Designing a minibinder for a DUF2173 family protein

The target is a DUF2173 family protein from Chromatiales.

Target sequence: MLKQLLDLKGVQAIAHFREESGEPWRVEGELSDQDARRLTRLAVDFKKMMQGHADQLALYVHQPGWTPANGWMIHGDTRTVCGVASFVAVIDSHEANLTEVMKALANEAFFS

Starting binder sequence: MKKIKEVLIMYKVKIGDITYFVFRVIKKVSKDKTEDEYKEEVIKELKEHGLDGDIQPIILFKEV

A model of the two together, with the target as the first chain:
Amino acid sequence: MLKQLLDLKGVQAIAHFREESGEPWRVEGELSDQDARRLTRLAVDFKKMMQGHADQLALYVHQPGWTPANGWMIHGDTRTVCGVASFVAVIDSHEANLTEVMKALANEAFFS
Amino acid sequence: MKKIKEVLIMYKVKIGDITYFVFRVIKKVSKDKTEDEYKEEVIKELKEHGLDGDIQPIILFKEV
Repeated sequence: MLKQLLDLKGVQAIAHFREESGEPWRVEGELSDQDARRLTRLAVDFKKMMQGHADQLALYVHQPGWTPANGWMIHGDTRTVCGVASFVAVIDSHEANLTEVMKALANEAFFS
Repeated sequence: MKKIKEVLIMYKVKIGDITYFVFRVIKKVSKDKTEDEYKEEVIKELKEHGLDGDIQPIILFKEV
């Protein structure tokens, strides 16, 4: 449940977006419509970039069969943006537990 | 002497069966720090914020 993710310490907002358009269809937390669209556009673009470079990354780390990442995180000084599949969250870099949030997003993406 | 404006570091972090790409942007760059020092400082920062997966630095991107 997207709303329950806001109960995690430091989580400020969560969006579920349509992968084909990048349009948000569910937003929880304090995000304007404009900011939600900006966030989900970033998430779609970032996911495409990561998937497009997966083979190059596998060669760089010298690990055959390395699959593309199922998730990503942009960790800033005060804000962190995390994405898994078609979900993206904005969290406080200092208050949030990064593993807890990533696991919660993955659970929402794959088991709900 | 090059002046580094921004540093972007990419990490591969594995938590269970899921692999994450973690990016860190540093805007207050000290020209006295090496690439390895930046990578280690960010790893420490990530662990302090609860990231308990297998953290592997992959690529350091910097503006030239």

Every complex described here is a computed model, and every binding outcome is a prediction rather than a measurement.

1. What do the binder swaps Lys12Ser, Arg24Trp and Gly50Gln do to the starting design? They are predicted to diminish binding. Originally, Lys12 rests on target Trp66, Arg24 lies against target His75 and forms a salt bridge with target Asp77, and the Gly50 backbone hydrogen-bonds to target Thr99. The candidate cannot be placed reliably, so its contacts are unknown, though tryptophan could not preserve that salt bridge. The starting design remains the running best.

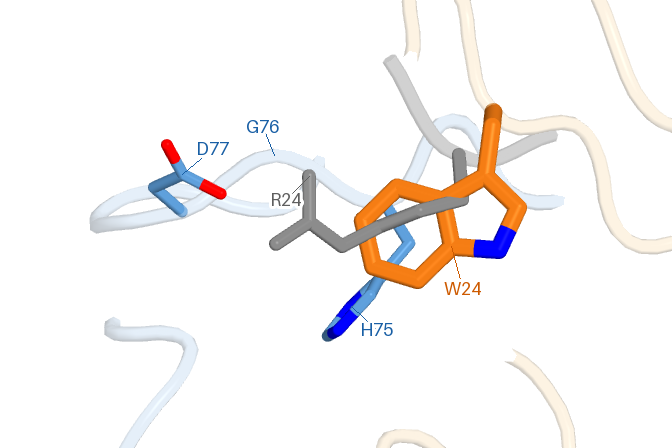
Binder Arg24Trp beside target His75, Gly76 and Asp77, with the old side chain gray, the new one orange and target residues blue. The close-ups each come from a single predicted structure, whose polar contacts are dashed; the description keeps to bonds found in a majority of the models.

2. How do Arg24Glu, Glu45Pro and Leu46Val fare? This candidate is a poorer predicted binder, with no dependable position on the target, and is dropped. Glutamate at 24 would face the like charge of target Asp77. Proline may also disturb the binder's helix, just where Leu46 meets target His75.

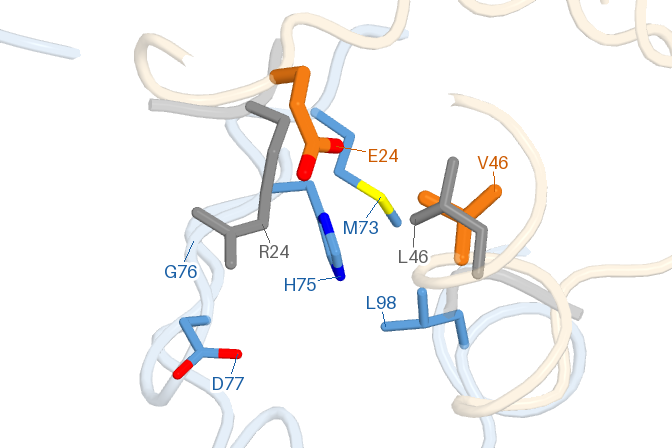
Binder Arg24Glu and Leu46Val near target Met73, His75, Asp77 and Leu98.

3. What if Leu46Val comes with Asp52Tyr instead? The pair is predicted to be harmless but no help, so the running best stands. Position 46 lets go of target His75, and position 52 loses its hydrogen bonds and packing with target Thr99. New contacts may compensate, including a hydrogen bond from the binder's Lys27 backbone to target Asp77.

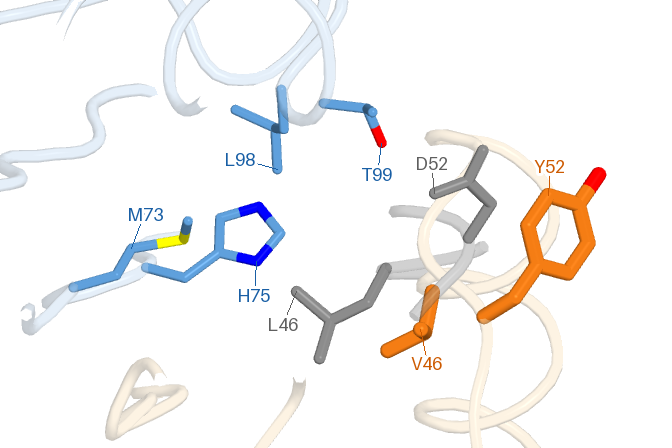
Binder Asp52Tyr and Leu46Val with target Met73, His75, Leu98 and Thr99.

4. What comes of Lys12Arg with Ile15Asn? The candidate is predicted to bind far more tightly and becomes the running best. Arg12 only grazes target Trp66, where lysine packed, and Asn15 only brushes target Thr99 and Lys103, where isoleucine packed. These lighter contacts do not explain the gain, and neither swap can be credited alone.

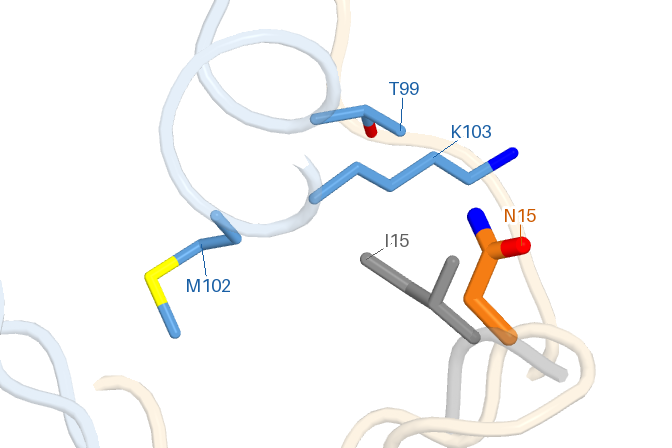
Binder Ile15Asn beside target Thr99, Met102 and Lys103.

5. How does the design respond to Phe23Leu, Leu51Asp and Asp52Leu? It is predicted to bind far more weakly, and the swaps are discarded. Leu23 keeps phenylalanine's contact with target Phe46, but Asp51 gives up packing against target Leu98. Backbone hydrogen bonding to target Thr99 shifts from binder positions 50 and 52 to 51. Placing a charge beside a hydrophobic patch is one plausible cost.

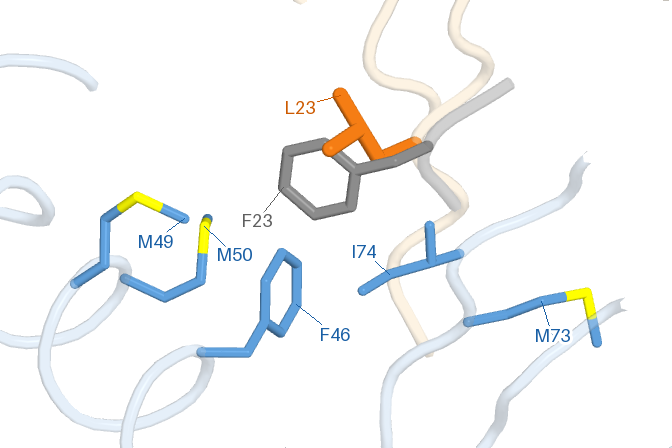
Binder Phe23Leu among target Phe46, Met49, Met50, Met73 and Ile74.

6. What about Ile18Leu, Thr19Asn and His49Arg? Together they are predicted to boost binding, and all three join the running best. Leu18 keeps target Met102 and trades target Asn70 for Lys103 and Ala106, while Asn19 adds a hydrogen bond to target Thr67. Arg49 loses histidine's bond to the target Ser93 backbone but hydrogen-bonds to target His75 and His94. Its long, polar-tipped side chain may suit this site, though any of the swaps could contribute.

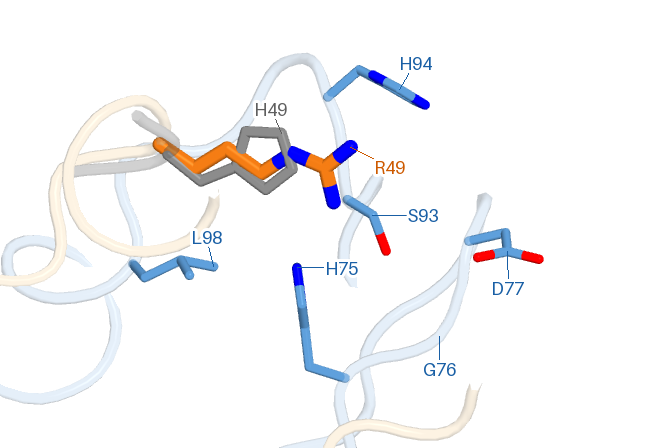
Binder His49Arg near target His75, Ser93, His94 and Leu98.

7. Where do Arg12Leu and Lys14Met lead? Predicted binding is essentially unchanged, and neither is kept. Leu12 retains the contact with target Trp66 and adds target Val61. Met14 leans on target Gln63, whereas lysine hydrogen-bonded to the target Gly65 backbone. The extra packing may simply offset the lost polar contact.

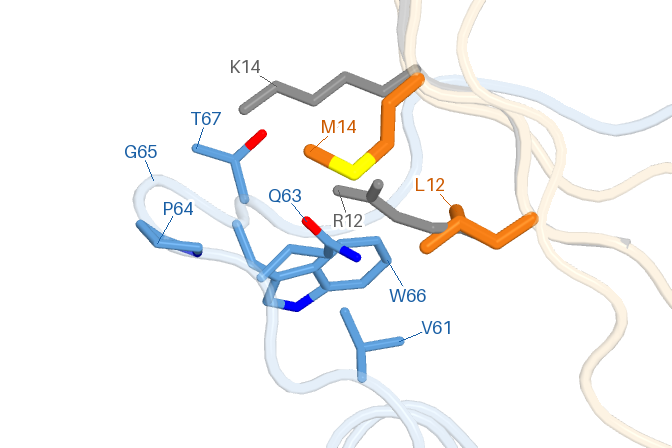
Binder Arg12Leu and Lys14Met alongside target Val61, Gln63, Gly65 and Trp66.

8. What is the effect of Lys27Arg and Leu51Ala? They are predicted to be harmful, leaving the running best as it is. Lys27 hardly reaches target Asp77, and arginine finds no lasting partner. Ala51 is too short to reproduce leucine's packing against target Leu98, which seems the likelier cost, even with new contacts from binder Tyr20 and Gly50.

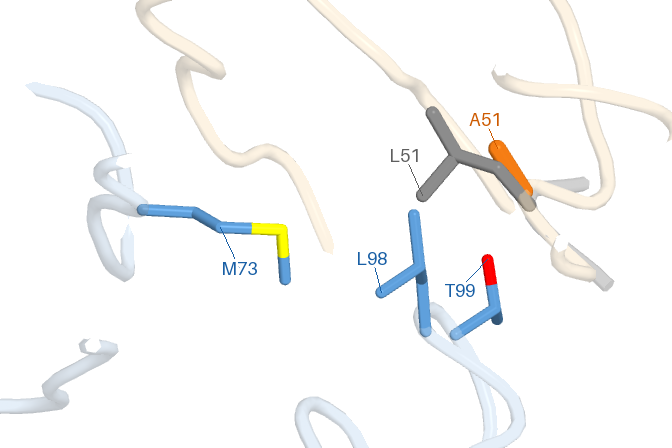
Binder Leu51Ala next to target Met73, Leu98 and Thr99.

9. How do Phe23Gln, Arg49Trp and Asp54Ile play out? The candidate is a much poorer predicted binder and is set aside. Gln23 keeps its backbone hydrogen bonds but loses target Phe46, Trp49 loses target Leu98 and the hydrogen bond to target His75, and position 54 stays off the interface. Binder Asn19 and Val25 also lose backbone bonds to target Gly71 and His75, suggesting looser pairing between the two proteins' strands.

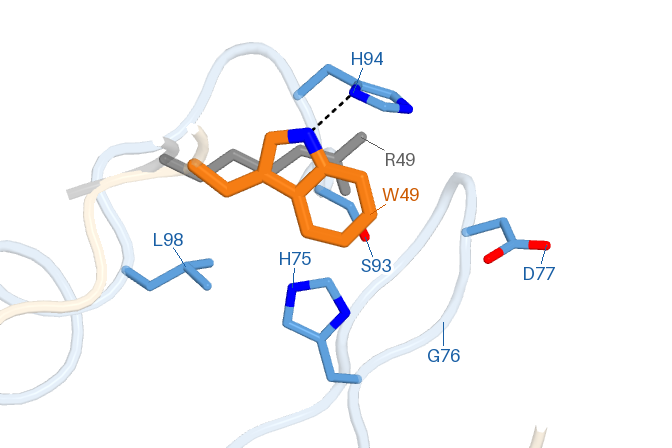
Binder Arg49Trp with target His75, Ser93, His94 and Leu98.

10. What happens when Arg12Leu is combined with Leu18Glu and Leu51Met? The swaps are predicted to diminish binding and are not carried forward. Leu12 again touches target Val61 and Trp66, and Met51 keeps target Leu98 while adding target Met73. Glu18, however, abandons leucine's packing along target Met102, Lys103 and Ala106. Since Arg12Leu was tolerated in candidate 7, position 18 is the stronger suspect.

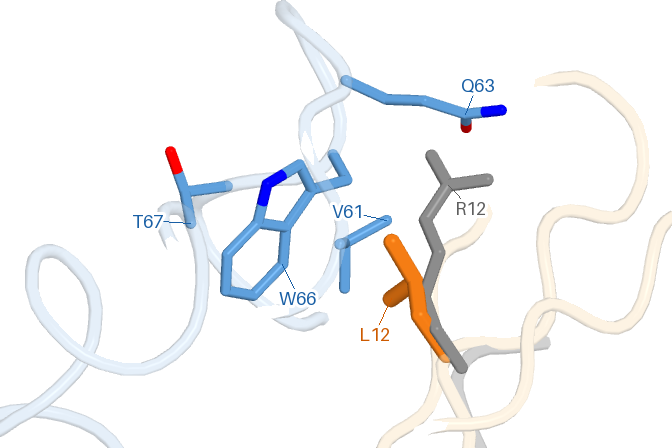
Binder Arg12Leu beside target Val61, Gln63, Trp66 and Thr67.

11. What do Arg24Thr and Leu46Gln bring? This candidate is predicted to bind far more weakly and is dropped. In the running best, Arg24 and Leu46 both sit against target His75, and Arg24 pairs with target Asp77. No trustworthy arrangement emerges for the candidate, but short, uncharged threonine cannot supply that salt bridge, which may account for part of the loss.

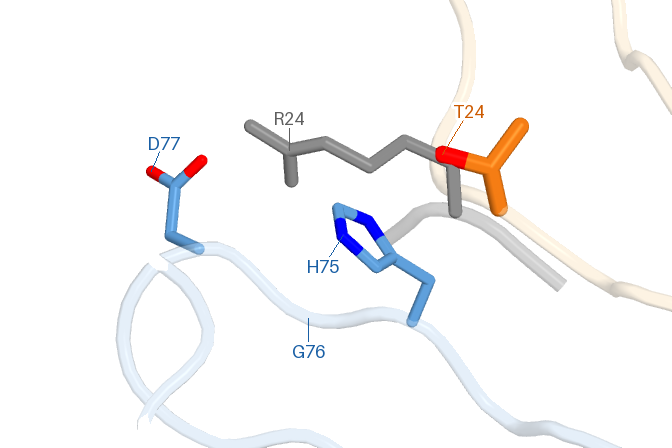
Binder Arg24Thr near target His75, Gly76 and Asp77.

12. How does a candidate with Asn19Thr, Arg49Asn and Gln56Lys compare? It is predicted to bind about as well as the running best, which stays. Thr19 loses the hydrogen bond to target Thr67, and Lys56 the one to target Gln63, so these bonds appear dispensable. Asn49 preserves arginine's hydrogen bond to target His75 and its contacts with target Leu98, suggesting that a smaller polar residue can serve here.

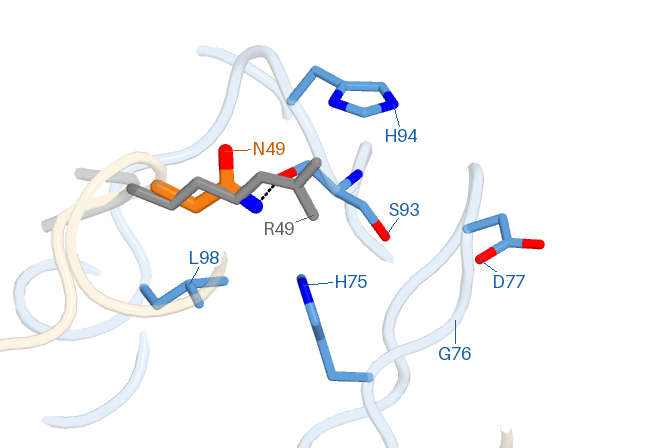
Binder Arg49Asn among target His75, Ser93, His94 and Leu98.

13. What follows from Met1Asn, Phe21Pro and Lys44Glu? The result is a better predicted binder and the new running best. Positions 1 and 44 make no lasting target contact before or after. Pro21 keeps target Met50 and Trp66 and exchanges target Leu57 and Ala69 for Trp72. Lacking a backbone NH, it loses the hydrogen bond to target Gly71 but retains the one to target Met73. Its compact ring may fit well here, although the other swaps could act indirectly.

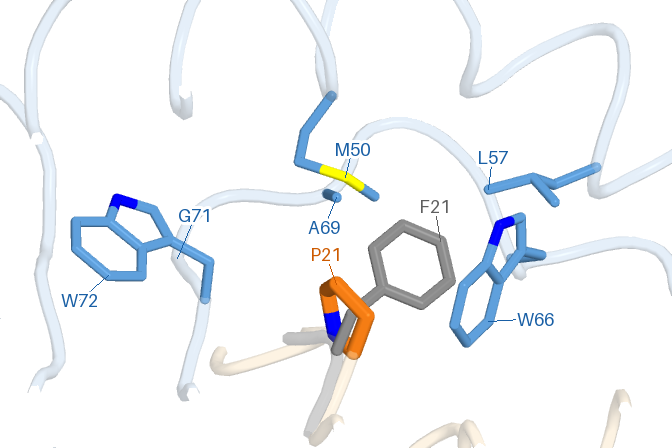
Binder Phe21Pro with target Met50, Leu57, Trp66, Ala69, Gly71 and Trp72.

14. How do Pro21Ile and Leu46Met affect the design? They are predicted to be very harmful and are discarded. Ile21 restores the backbone bond to target Gly71 and packing with target Ala69, but loses target Trp72. Met46 touches target His75 as leucine did. Proline's shape or rigidity may be worth more than the recovered hydrogen bond, though the methionine could share the blame.

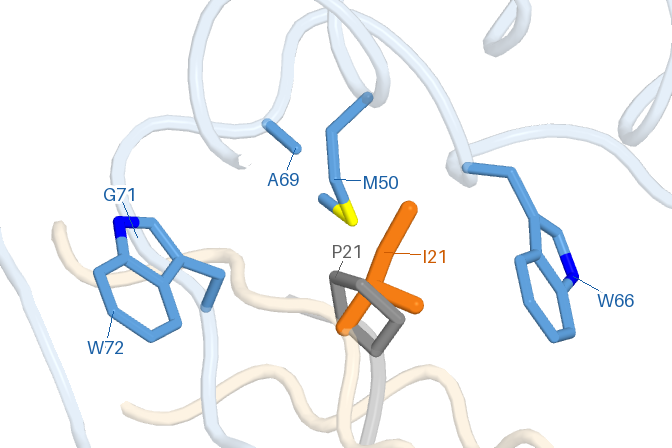
Binder Pro21Ile beside target Met50, Trp66, Ala69, Gly71 and Trp72.

15. What about Val22Met, Leu46Asn and Ile59Met? The candidate is predicted to bind more weakly, so the running best holds. Met22 adds target His75 to its contact with target Met73, while Asn46 largely withdraws from that histidine. Met59 moves from target Tyr60 to Val61. Position 46 lost the same contact without a net penalty in candidate 3, so the cause is unclear.

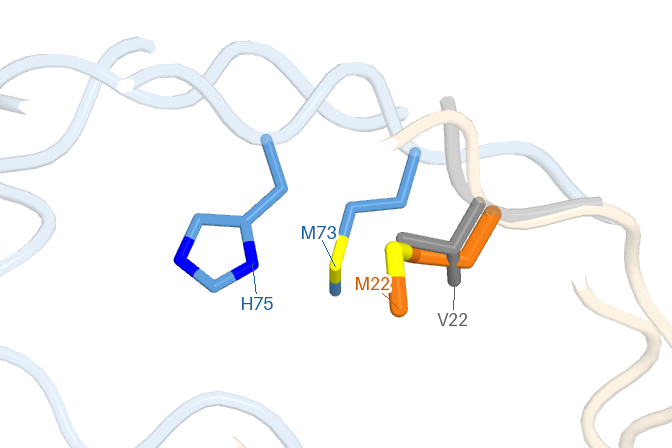
Binder Val22Met next to target Met73 and His75.

16. Where do Tyr11Val, Asn19Val and Ile59Ala take the design? They are predicted to diminish binding, and none is kept. Val11 loses a faint contact with target Trp66, and Ala59 scarcely reaches target Tyr60. Val19 holds its backbone bonds to target Asn70 but cannot replace asparagine's hydrogen bonds to the backbone of target Gly65 and Trp66. Several small losses may add up.

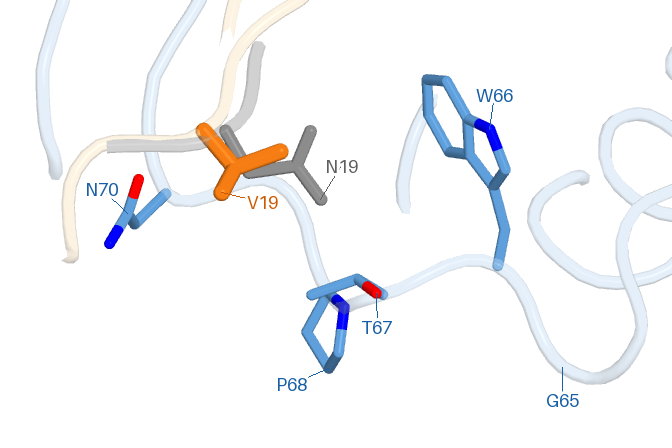
Binder Asn19Val along target Gly65, Trp66, Thr67, Pro68 and Asn70.

17. What results from Phe23Glu, Arg24Pro and Arg49Glu? This is a far poorer predicted binder, and it is dropped. Its placement is too uncertain to read contacts from, but the old ones suggest reasons. Glu23 would put a charge against hydrophobic target Phe46 and Met50, Pro24 cannot form the salt bridge to target Asp77, and Glu49 would bring negative charge near that same aspartate.

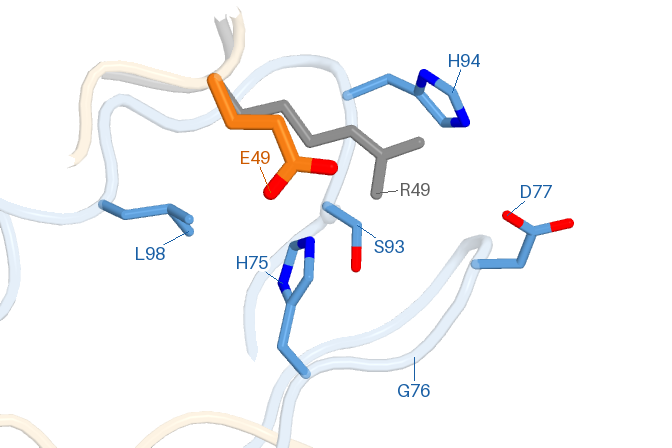
Binder Arg49Glu, overlaid on the earlier design's pose, near target His75, Asp77, His94 and Leu98.

18. How do Met10Val, Tyr20Met and Pro21Tyr fare? They are predicted to diminish binding sharply and are not adopted. Val10 loses target Leu57, while Met20 keeps tyrosine's contacts with target Gly71 and Met102. Tyr21 reaches target Leu57 and Ala69 and regains the backbone bond to target Gly71, but loses target Trp72. The resemblance to candidate 14 suggests a preference for proline, without isolating it.

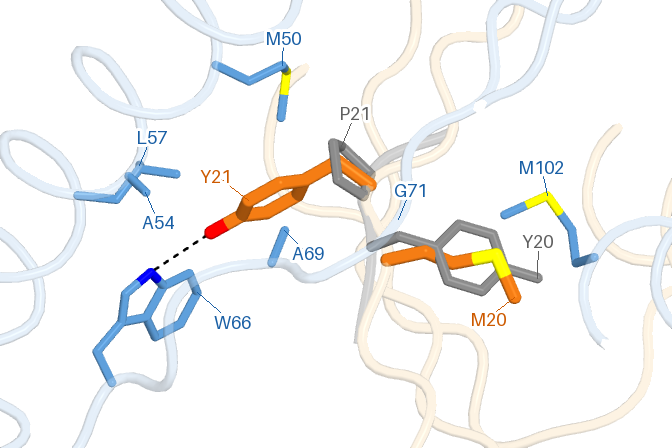
Binder Pro21Tyr and Tyr20Met among target Met50, Leu57, Trp66, Ala69, Gly71 and Met102.

The best design overall is candidate 13, a far better predicted binder than the start. It carries Lys12Arg and Ile15Asn from candidate 4, Ile18Leu, Thr19Asn and His49Arg from candidate 6, and its own Met1Asn, Phe21Pro and Lys44Glu.

Final binder sequence: NKKIKEVLIMYRVKNGDLNYPVFRVIKKVSKDKTEDEYKEEVIEELKERGLDGDIQPIILFKEV

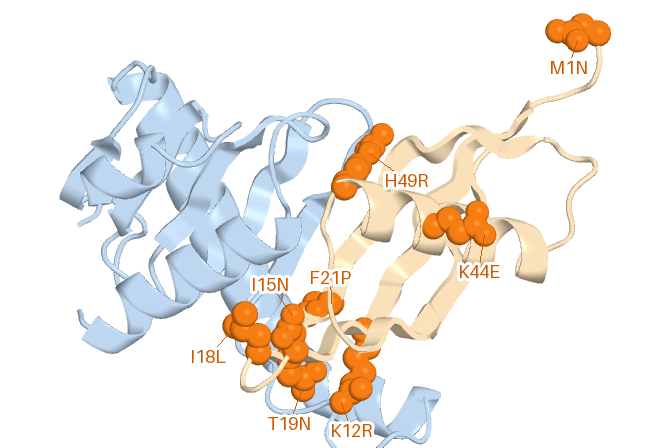
The final complex, with the target pale blue, the binder pale orange and side chains that differ from the start shown as orange spheres.

For this target, the predictions favor a binder strand, residues 18 to 25, whose backbone pairs with the target from Asn70 to His75. Along it, they favor leucine at 18 against the target helix bearing Met102 and Ala106, proline at 21 against target Met50, Trp66 and Trp72, and phenylalanine at 23 against target Phe46 and Met50. Position 19 suits a small polar residue, asparagine or threonine. Arginine at 24 complements target Asp77, and every candidate that replaces it is a poorer predicted binder.

Beyond that strand, the models favor a hydrogen-bonding partner for target His75 at binder position 49, either arginine or asparagine, and a sizable hydrophobic residue such as leucine at 51 against target Leu98. Binder Arg12 and Asn15 together bring the largest predicted gain, although their contacts do not reveal why.

The predictions argue against acidic residues at binder positions 18, 23 and 51, against trimming Leu51 to alanine, and against replacing Pro21 with a bulkier residue, even when that restores a backbone hydrogen bond. Because every candidate combines swaps, each of these single-position preferences remains an inference.